Mutating a minibinder against ribonuclease VapC

The target is ribonuclease VapC from unclassified Halobacteriales: MKLLLDTNTLIASISEQNAAAERLLDADHDFCVALLSLMELRTVLTKKKQLEQSRVEQIIDGIAARTDVYALEREDALRAYRRQTDTLLYPIDCLLFSLADGIDAELVTFDTELQDAGAVAPGAVS

The starting design is a helical minibinder of 91 residues: SPFFQFFLEEALQLVEDALEELKEEGDVNAKVVEKLARQLEKAVEIKDFKERRKAAKEARKDVKKVLEENEFPEEAKDLLSSAYSGLVLLT

Folding the sequences together gives this model.
Amino acid sequence: MKLLLDTNTLIASISEQNAAAERLLDADHDFCVALLSLMELRTVLTKKKQLEQSRVEQIIDGIAARTDVYALEREDALRAYRRQTDTLLYPIDCLLFSLADGIDAELVTFDTELQDAGAVAPGAVS
Amino acid sequence: SPFFQFFLEEALQLVEDALEELKEEGDVNAKVVEKLARQLEKAVEIKDFKERRKAAKEARKDVKKVLEENEFPEEAKDLLSSAYSGLVLLT
């Protein structure tokens, strides 16, 4: 399957934080990551984990080399704006759903509000 | 996961590279870094994800402690700091 991982799901899966997260990356799937999620990961590592920028860039490069990274295109943003007018989701979440539609991927997340909106929990991916 | 294993093996390689630099310079800290390398070698061989992550967390703490308690030449310090950063990602 083609799976779009949000930032928290990516971190949890790489660090093997639980059985569902560990099994996700061991399965035979196409793992996609939004460029904006790598930007969020950079912020987490520099601001919350207080790692030096050069070390963080090396980590990001390693992840990018092992996933399919997608930047948002204009059409993804327009779809997100239309979705945002129909929902109470944050703009970032609408962008993730729109990107998933654009690349025919399933959005995978631990966030229950996103799951209620149509994303898939990591434990529900087989 | 292959990501976890990649970053853990990278951390081991970085510690081994630091050890090589310290041995070439005759640095007294080579022995403490050799202990870190042996610890990471054992962690790389663990198959159970829960035990492997726990071992990586202990290695993270030990690398940080070694960096805080000792002075290193710049190249060895950079290598150990990079290993630490990878272990932070995993834990």

The site on VapC has a hydrophobic center formed by Ile14, Leu25, Ile59 and Ile63. A polar loop carrying Glu16 borders it, as do Leu51, Arg55 and Arg66. The binder covers the center with Phe3, Phe4 and Phe7 from helix 1 and Leu89 from helix 4. Its helix 3 presents Phe49, Arg52 and Arg53 to the loop, while more of helix 4 runs past target Leu51 and Arg55. No experiment stands behind these structures or the binding outcomes; all are computed predictions.

Each round mutates the current lead, initially the starting design. Round 1 makes Asp27Ser. From the prediction, it seems that this variant binds far less strongly than the lead. Binder Asp27 sits in a loop and has no lasting contact with the target, yet the serine variant cannot be placed on VapC with confidence. The aspartate may help shape its loop, but the contacts do not explain the loss.

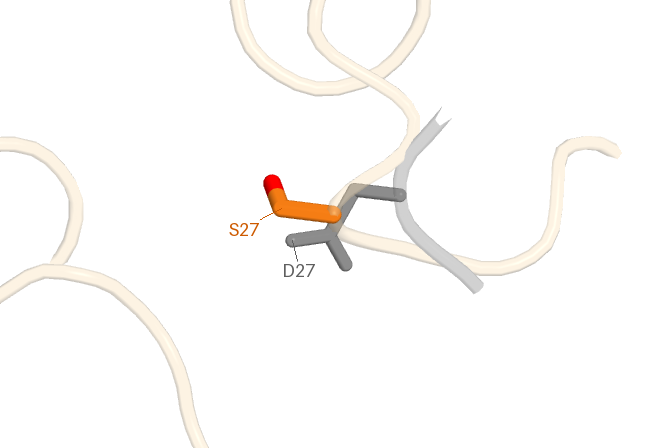
Asp27Ser laid onto the lead's pose, with the old side chain gray and the new one orange; target residues, blue in the close-ups, are too distant to appear here. Throughout, dashed lines are the polar contacts of just the one model drawn; the text counts only contacts that most of the models share.

Round 2 sets Arg52Leu against the current lead, and the predicted advantage goes to the lead by a wide margin. Arg52, in binder helix 3, forms a salt bridge with target Glu16. Leucine is shorter and uncharged, and the variant has no reliable binding mode. The likely lesson is that this target carboxylate needs a positive partner.

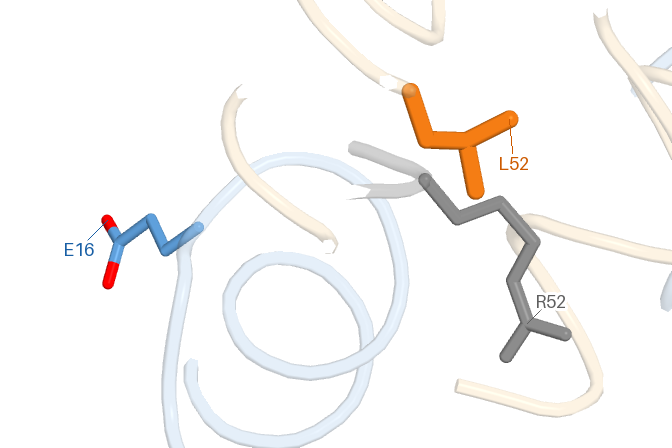
Arg52Leu with target Glu16.

Round 3 makes Pro2Lys. Versus the current lead, it is predicted to bind better. Pro2, at the start of binder helix 1, only grazes target Leu25 and Asp26, whereas Lys2 makes a backbone hydrogen bond to Asp26. Unlike proline, lysine has a backbone NH to donate, so the benefit may owe as much to removing proline as to adding charge. Elsewhere, binder Phe7 gains contact with target Ile14, and binder Ser1 loses contact with target Leu25. Pro2Lys is carried forward.

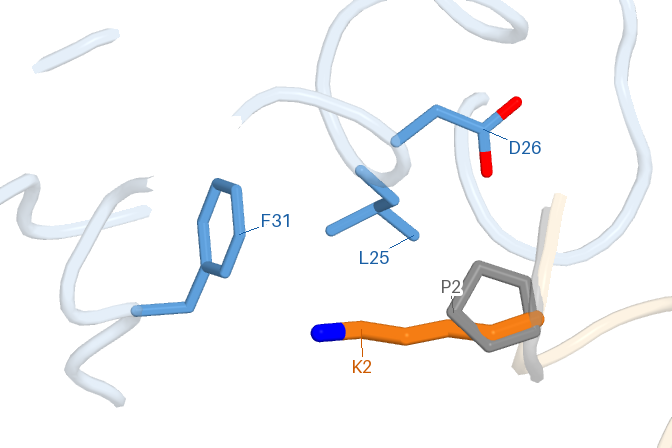
Pro2Lys with target Leu25, Asp26 and Phe31.

Round 4 makes Phe49Ser, whose computed effect on binding is unfavorable. From binder helix 3, the Phe49 ring lies across target Glu16, Asn18, Ala19 and Glu22. Serine trades that coverage for a hydrogen bond to Glu16, and binder Ser1 regains its contact with target Leu25. Broad packing appears to be worth more here than the new bond, even on a polar surface. Phe49 stays.

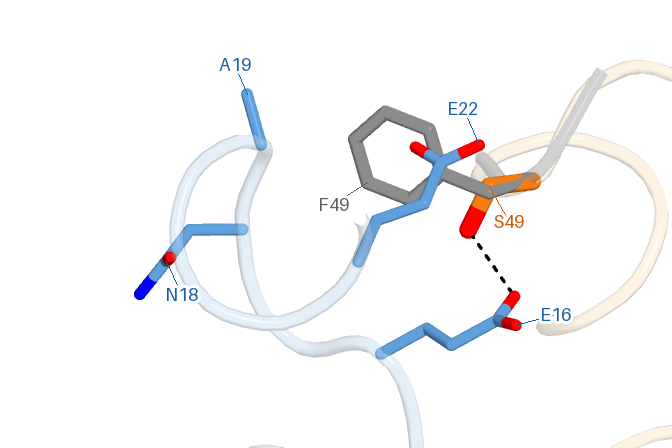
Phe49Ser with target Glu16, Asn18, Ala19 and Glu22.

Round 5 makes Ser81Met, and modelled binding deteriorates sharply versus the current lead. Ser81, in binder helix 4, just brushes target Arg55. Methionine could in principle reach further along that arginine, but the variant yields no dependable complex, so there are no new contacts to explain the result. The mutation is dropped.

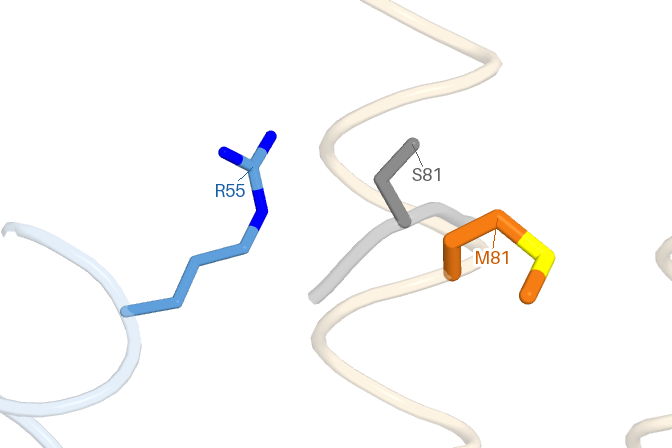
Ser81Met laid onto the lead's pose, with target Arg55.

Round 6 makes Phe3Tyr, giving a binder expected to be much looser than the current lead. Phe3, in binder helix 1, nestles among target Ile14, Leu25, Arg66 and Thr67. With tyrosine, the binder's placement becomes uncertain. The added hydroxyl needs both room and a hydrogen bond partner, and this largely nonpolar pocket may offer neither. Phe3 stays.

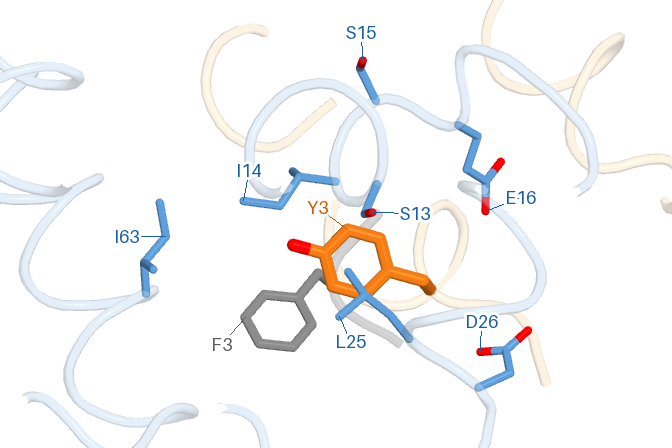
Phe3Tyr laid onto the lead's pose, with target residues including Ile14, Leu25 and Ile63.

Round 7 makes Phe7Gln. It seems from the model that the variant binds far less strongly than the current lead. Phe7, a turn along binder helix 1 from Phe3, rests against target Ile14, Ile59 and Ile63. Glutamine offers a polar amide to side chains that cannot hydrogen bond with it, which plausibly explains why no convincing complex emerges. The lead is unchanged.

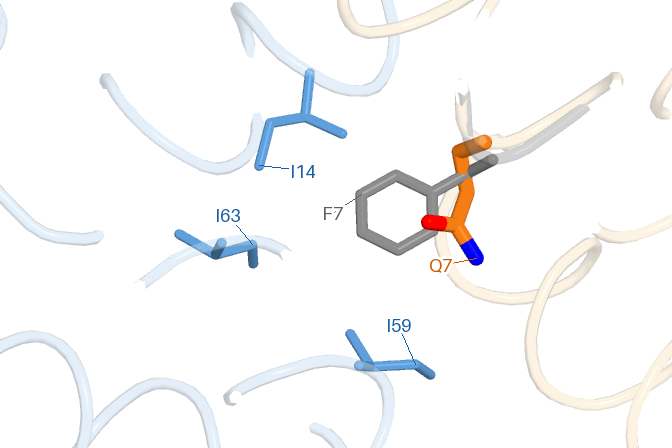
Phe7Gln laid onto the lead's pose, with target Ile14, Ile59 and Ile63.

Round 8 compares Phe7Ser with the current lead, and the lead has a large advantage in predicted binding. Serine is polar and much too short to span the target isoleucines that the ring covers. Again the binder finds no clear placement, consistent with the loss of a hydrophobic anchor. Phe7 stays.

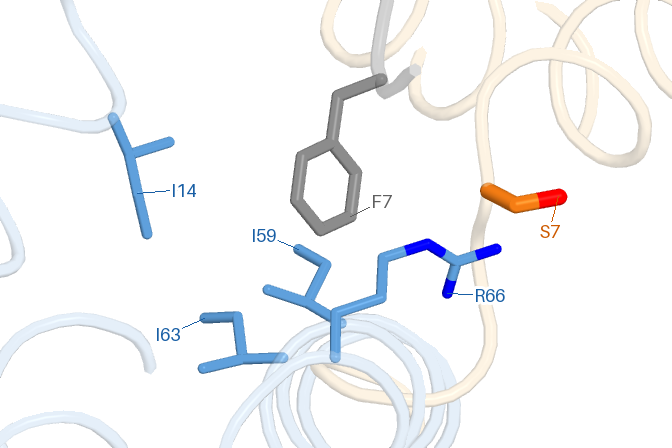
Phe7Ser laid onto the lead's pose, with target Ile14, Ile59, Ile63 and Arg66.

Round 9 makes Glu16Lys/Gly86His in the binder. Versus the current lead, the pair is computed to bind better. Binder residue 16, in helix 1 and distinct from target Glu16, has no persistent target contact before or after. Residue 86, in helix 4, only skims target Ile59 as either glycine or histidine. Elsewhere, binder Ser1 gains a hydrogen bond to target Glu16 and packing against Leu25, while binder Phe4 loses contact with target Ile14. Replacing glycine may steady the helix, and the charge reversal may suit an acidic target, but neither mutation can be credited alone. Both are carried forward.

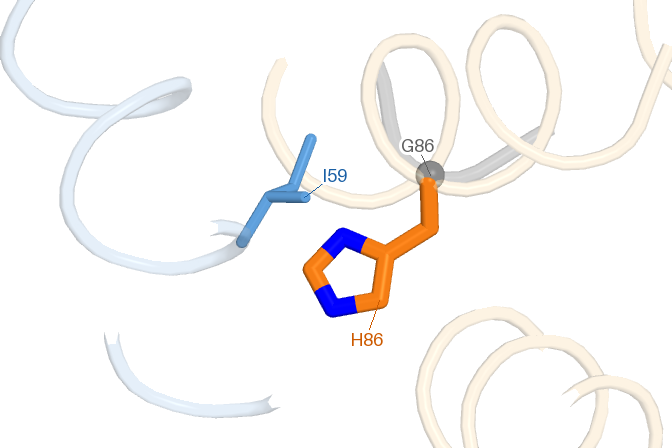
Gly86His with target Ile59.

Round 10 makes Ser81Leu, and its predicted effect on binding is favorable. In the current lead, binder Ser81 already lies against target Arg55, and leucine keeps the same partner. Its branched side chain may cover the arginine's hydrocarbon stem better. Hydrophobicity alone is an incomplete explanation, since methionine fared so poorly here. Shape may matter, as may the mutations adopted since methionine was tried. Ser81Leu joins the lead.

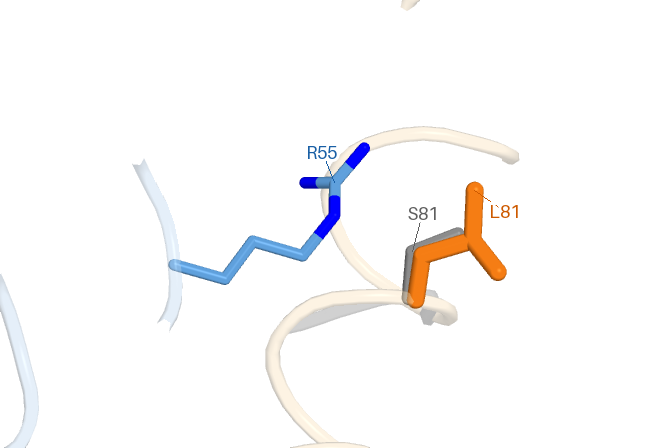
Ser81Leu with target Arg55.

Round 11 makes Ser1Asn/Asp78Glu, and computed binding deteriorates greatly versus the current lead. Ser1, at the binder's amino terminus, hydrogen bonds to target Glu16 and leans on Leu25. Asp78, in binder helix 4, holds target Arg55 through a salt bridge and a backbone hydrogen bond. The variant has no trustworthy bound structure. Each mutation lengthens a polar side chain and could upset hydrogen bond geometry, but their effects cannot be separated. Neither is kept.

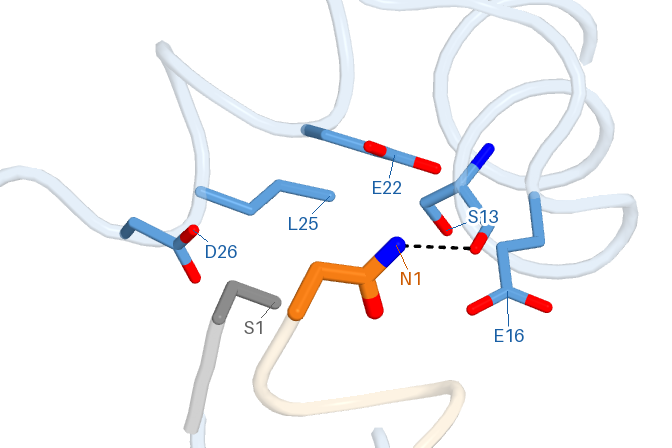
Ser1Asn with target Ser13, Glu16, Glu22, Leu25 and Asp26.

Round 12 makes Glu9Arg, and the binder is predicted to be far looser than the current lead. Glu9, in binder helix 1, does not consistently touch the target, yet the arginine variant loses its well-defined placement. The charge reversal might disturb the binder itself; the interface contacts offer no explanation. Glu9 stays.

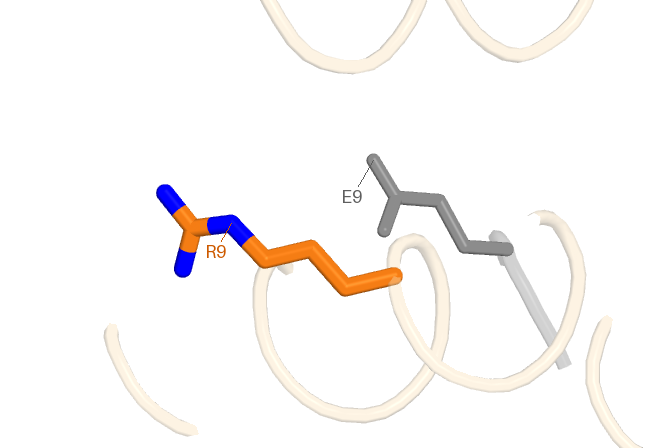
Glu9Arg, with no target residue near enough to be drawn.

Round 13 makes Phe6Tyr. In the prediction, the variant seems to bind much less strongly than the current lead. Phe6, in binder helix 1, lies against target Arg66. Tyrosine often pairs well with arginine, but here no credible complex results. The hydroxyl may be hard to accommodate, although the contacts do not show why. Phe6 stays.

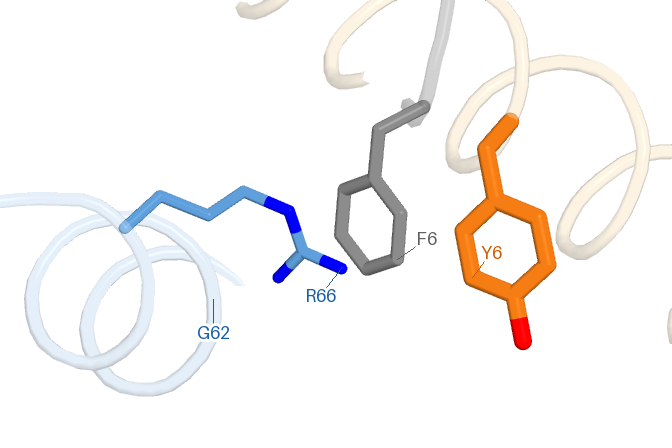
Phe6Tyr laid onto the lead's pose, with target Gly62 and Arg66.

Round 14 sets Phe3Trp against the current lead, and modelled binding strongly favors the lead. Tryptophan retains the contacts with target Ile14, Leu25, Arg66 and Thr67 and also reaches Leu10 and Ile63. Binder Phe4 regains target Ile14, and binder Ser82 gains a hydrogen bond to target Gln58. Binder Ser1 picks up packing against target Glu22 but loses a hydrogen bond to Glu16. More contacts need not mean a better fit: the bulkier ring may shift the surrounding interface. Together with the tyrosine result, this suggests a pocket matched to phenylalanine, which is retained.

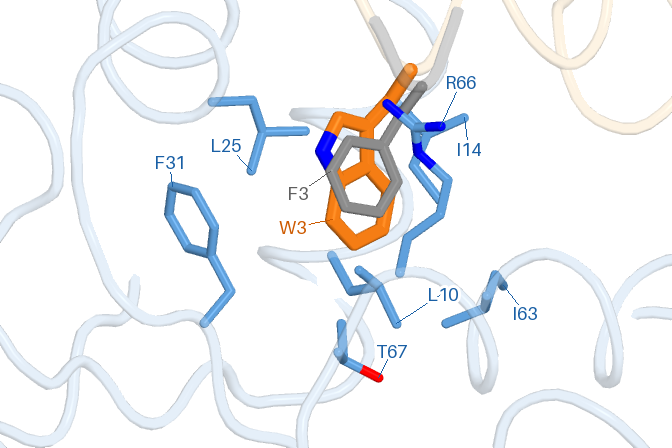
Phe3Trp with target Leu10, Ile14, Leu25, Phe31, Ile63, Arg66 and Thr67.

Round 15 makes Lys23Glu. Versus the current lead, it is expected to bind far worse. Lys23, in binder helix 1, makes no sustained target contact, and the glutamate variant cannot be positioned reliably. Added negative charge might hurt the fold or repel the target, but the contacts leave the cause open. Lys23 stays.

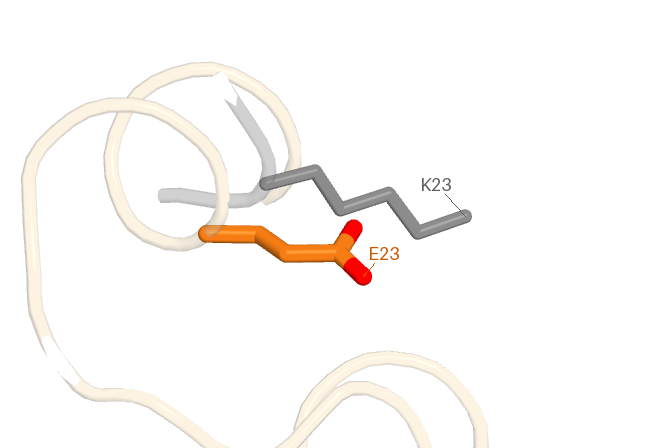
Lys23Glu laid onto the lead's pose, with no target residue near enough to be drawn.

Round 16 makes Phe7Asn, whose predicted effect on binding is strongly unfavorable. In the current lead, binder Phe7 covers target Ile14, Ile59, Gly62 and Ile63. Asparagine, like glutamine and serine, leaves the complex poorly defined, supporting the inference that this patch needs a large nonpolar partner. The mutation is dropped.

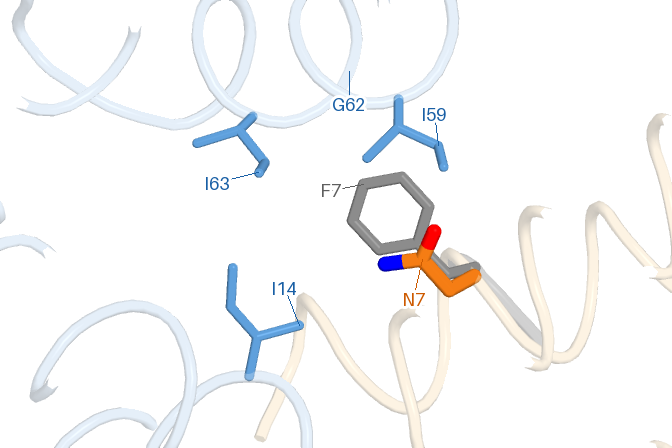
Phe7Asn laid onto the lead's pose, with target Ile14, Ile59, Gly62 and Ile63.

The best design overall is the lead from round 10, carrying Pro2Lys/Glu16Lys/Ser81Leu/Gly86His. It is predicted to bind far better than the start, and its interface is modelled with confidence.

Its sequence is: SKFFQFFLEEALQLVKDALEELKEEGDVNAKVVEKLARQLEKAVEIKDFKERRKAAKEARKDVKKVLEENEFPEEAKDLLLSAYSHLVLLT

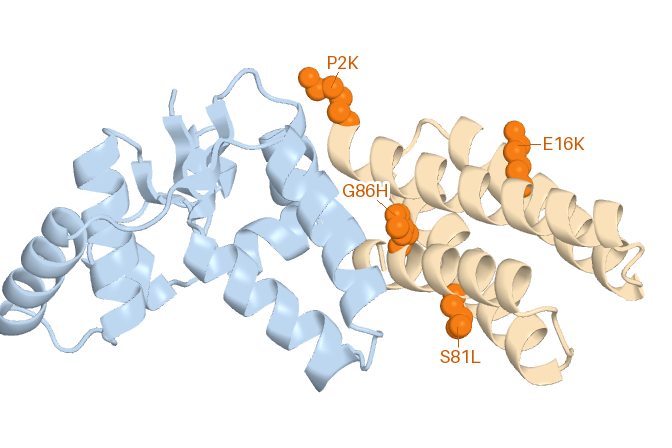
The final complex, with the target pale blue, the binder pale orange and the side chains that differ from the start as orange spheres.

Against this target, the predictions favor a row of phenylalanines on binder helix 1: Phe3 in the pocket by target Ile14 and Leu25, Phe6 against Arg66, and Phe7 over the isoleucine patch. At the target's Glu16 loop, they favor a broad ring at binder position 49 and a positive side chain at 52. They also prefer lysine to proline at binder position 2, beside target Asp26, and leucine to serine at 81, against target Arg55. Binder Lys16 and His86 are supported only as a pair, and the short polar residues Ser1 and Asp78 are best retained together. Binder Phe4, Arg53, Ser82, Tyr84, Ser85, Val88 and Leu89 complete the modelled interface, though their preferences are untested.

The predictions argue against polar replacements at binder position 7, tyrosine at 3 or 6, tryptophan at 3, serine at 49, leucine at 52 and, in the background tried, methionine at 81. They also favor leaving binder Glu9, Lys23 and Asp27 in place, since even residues without steady target contacts can be costly to change.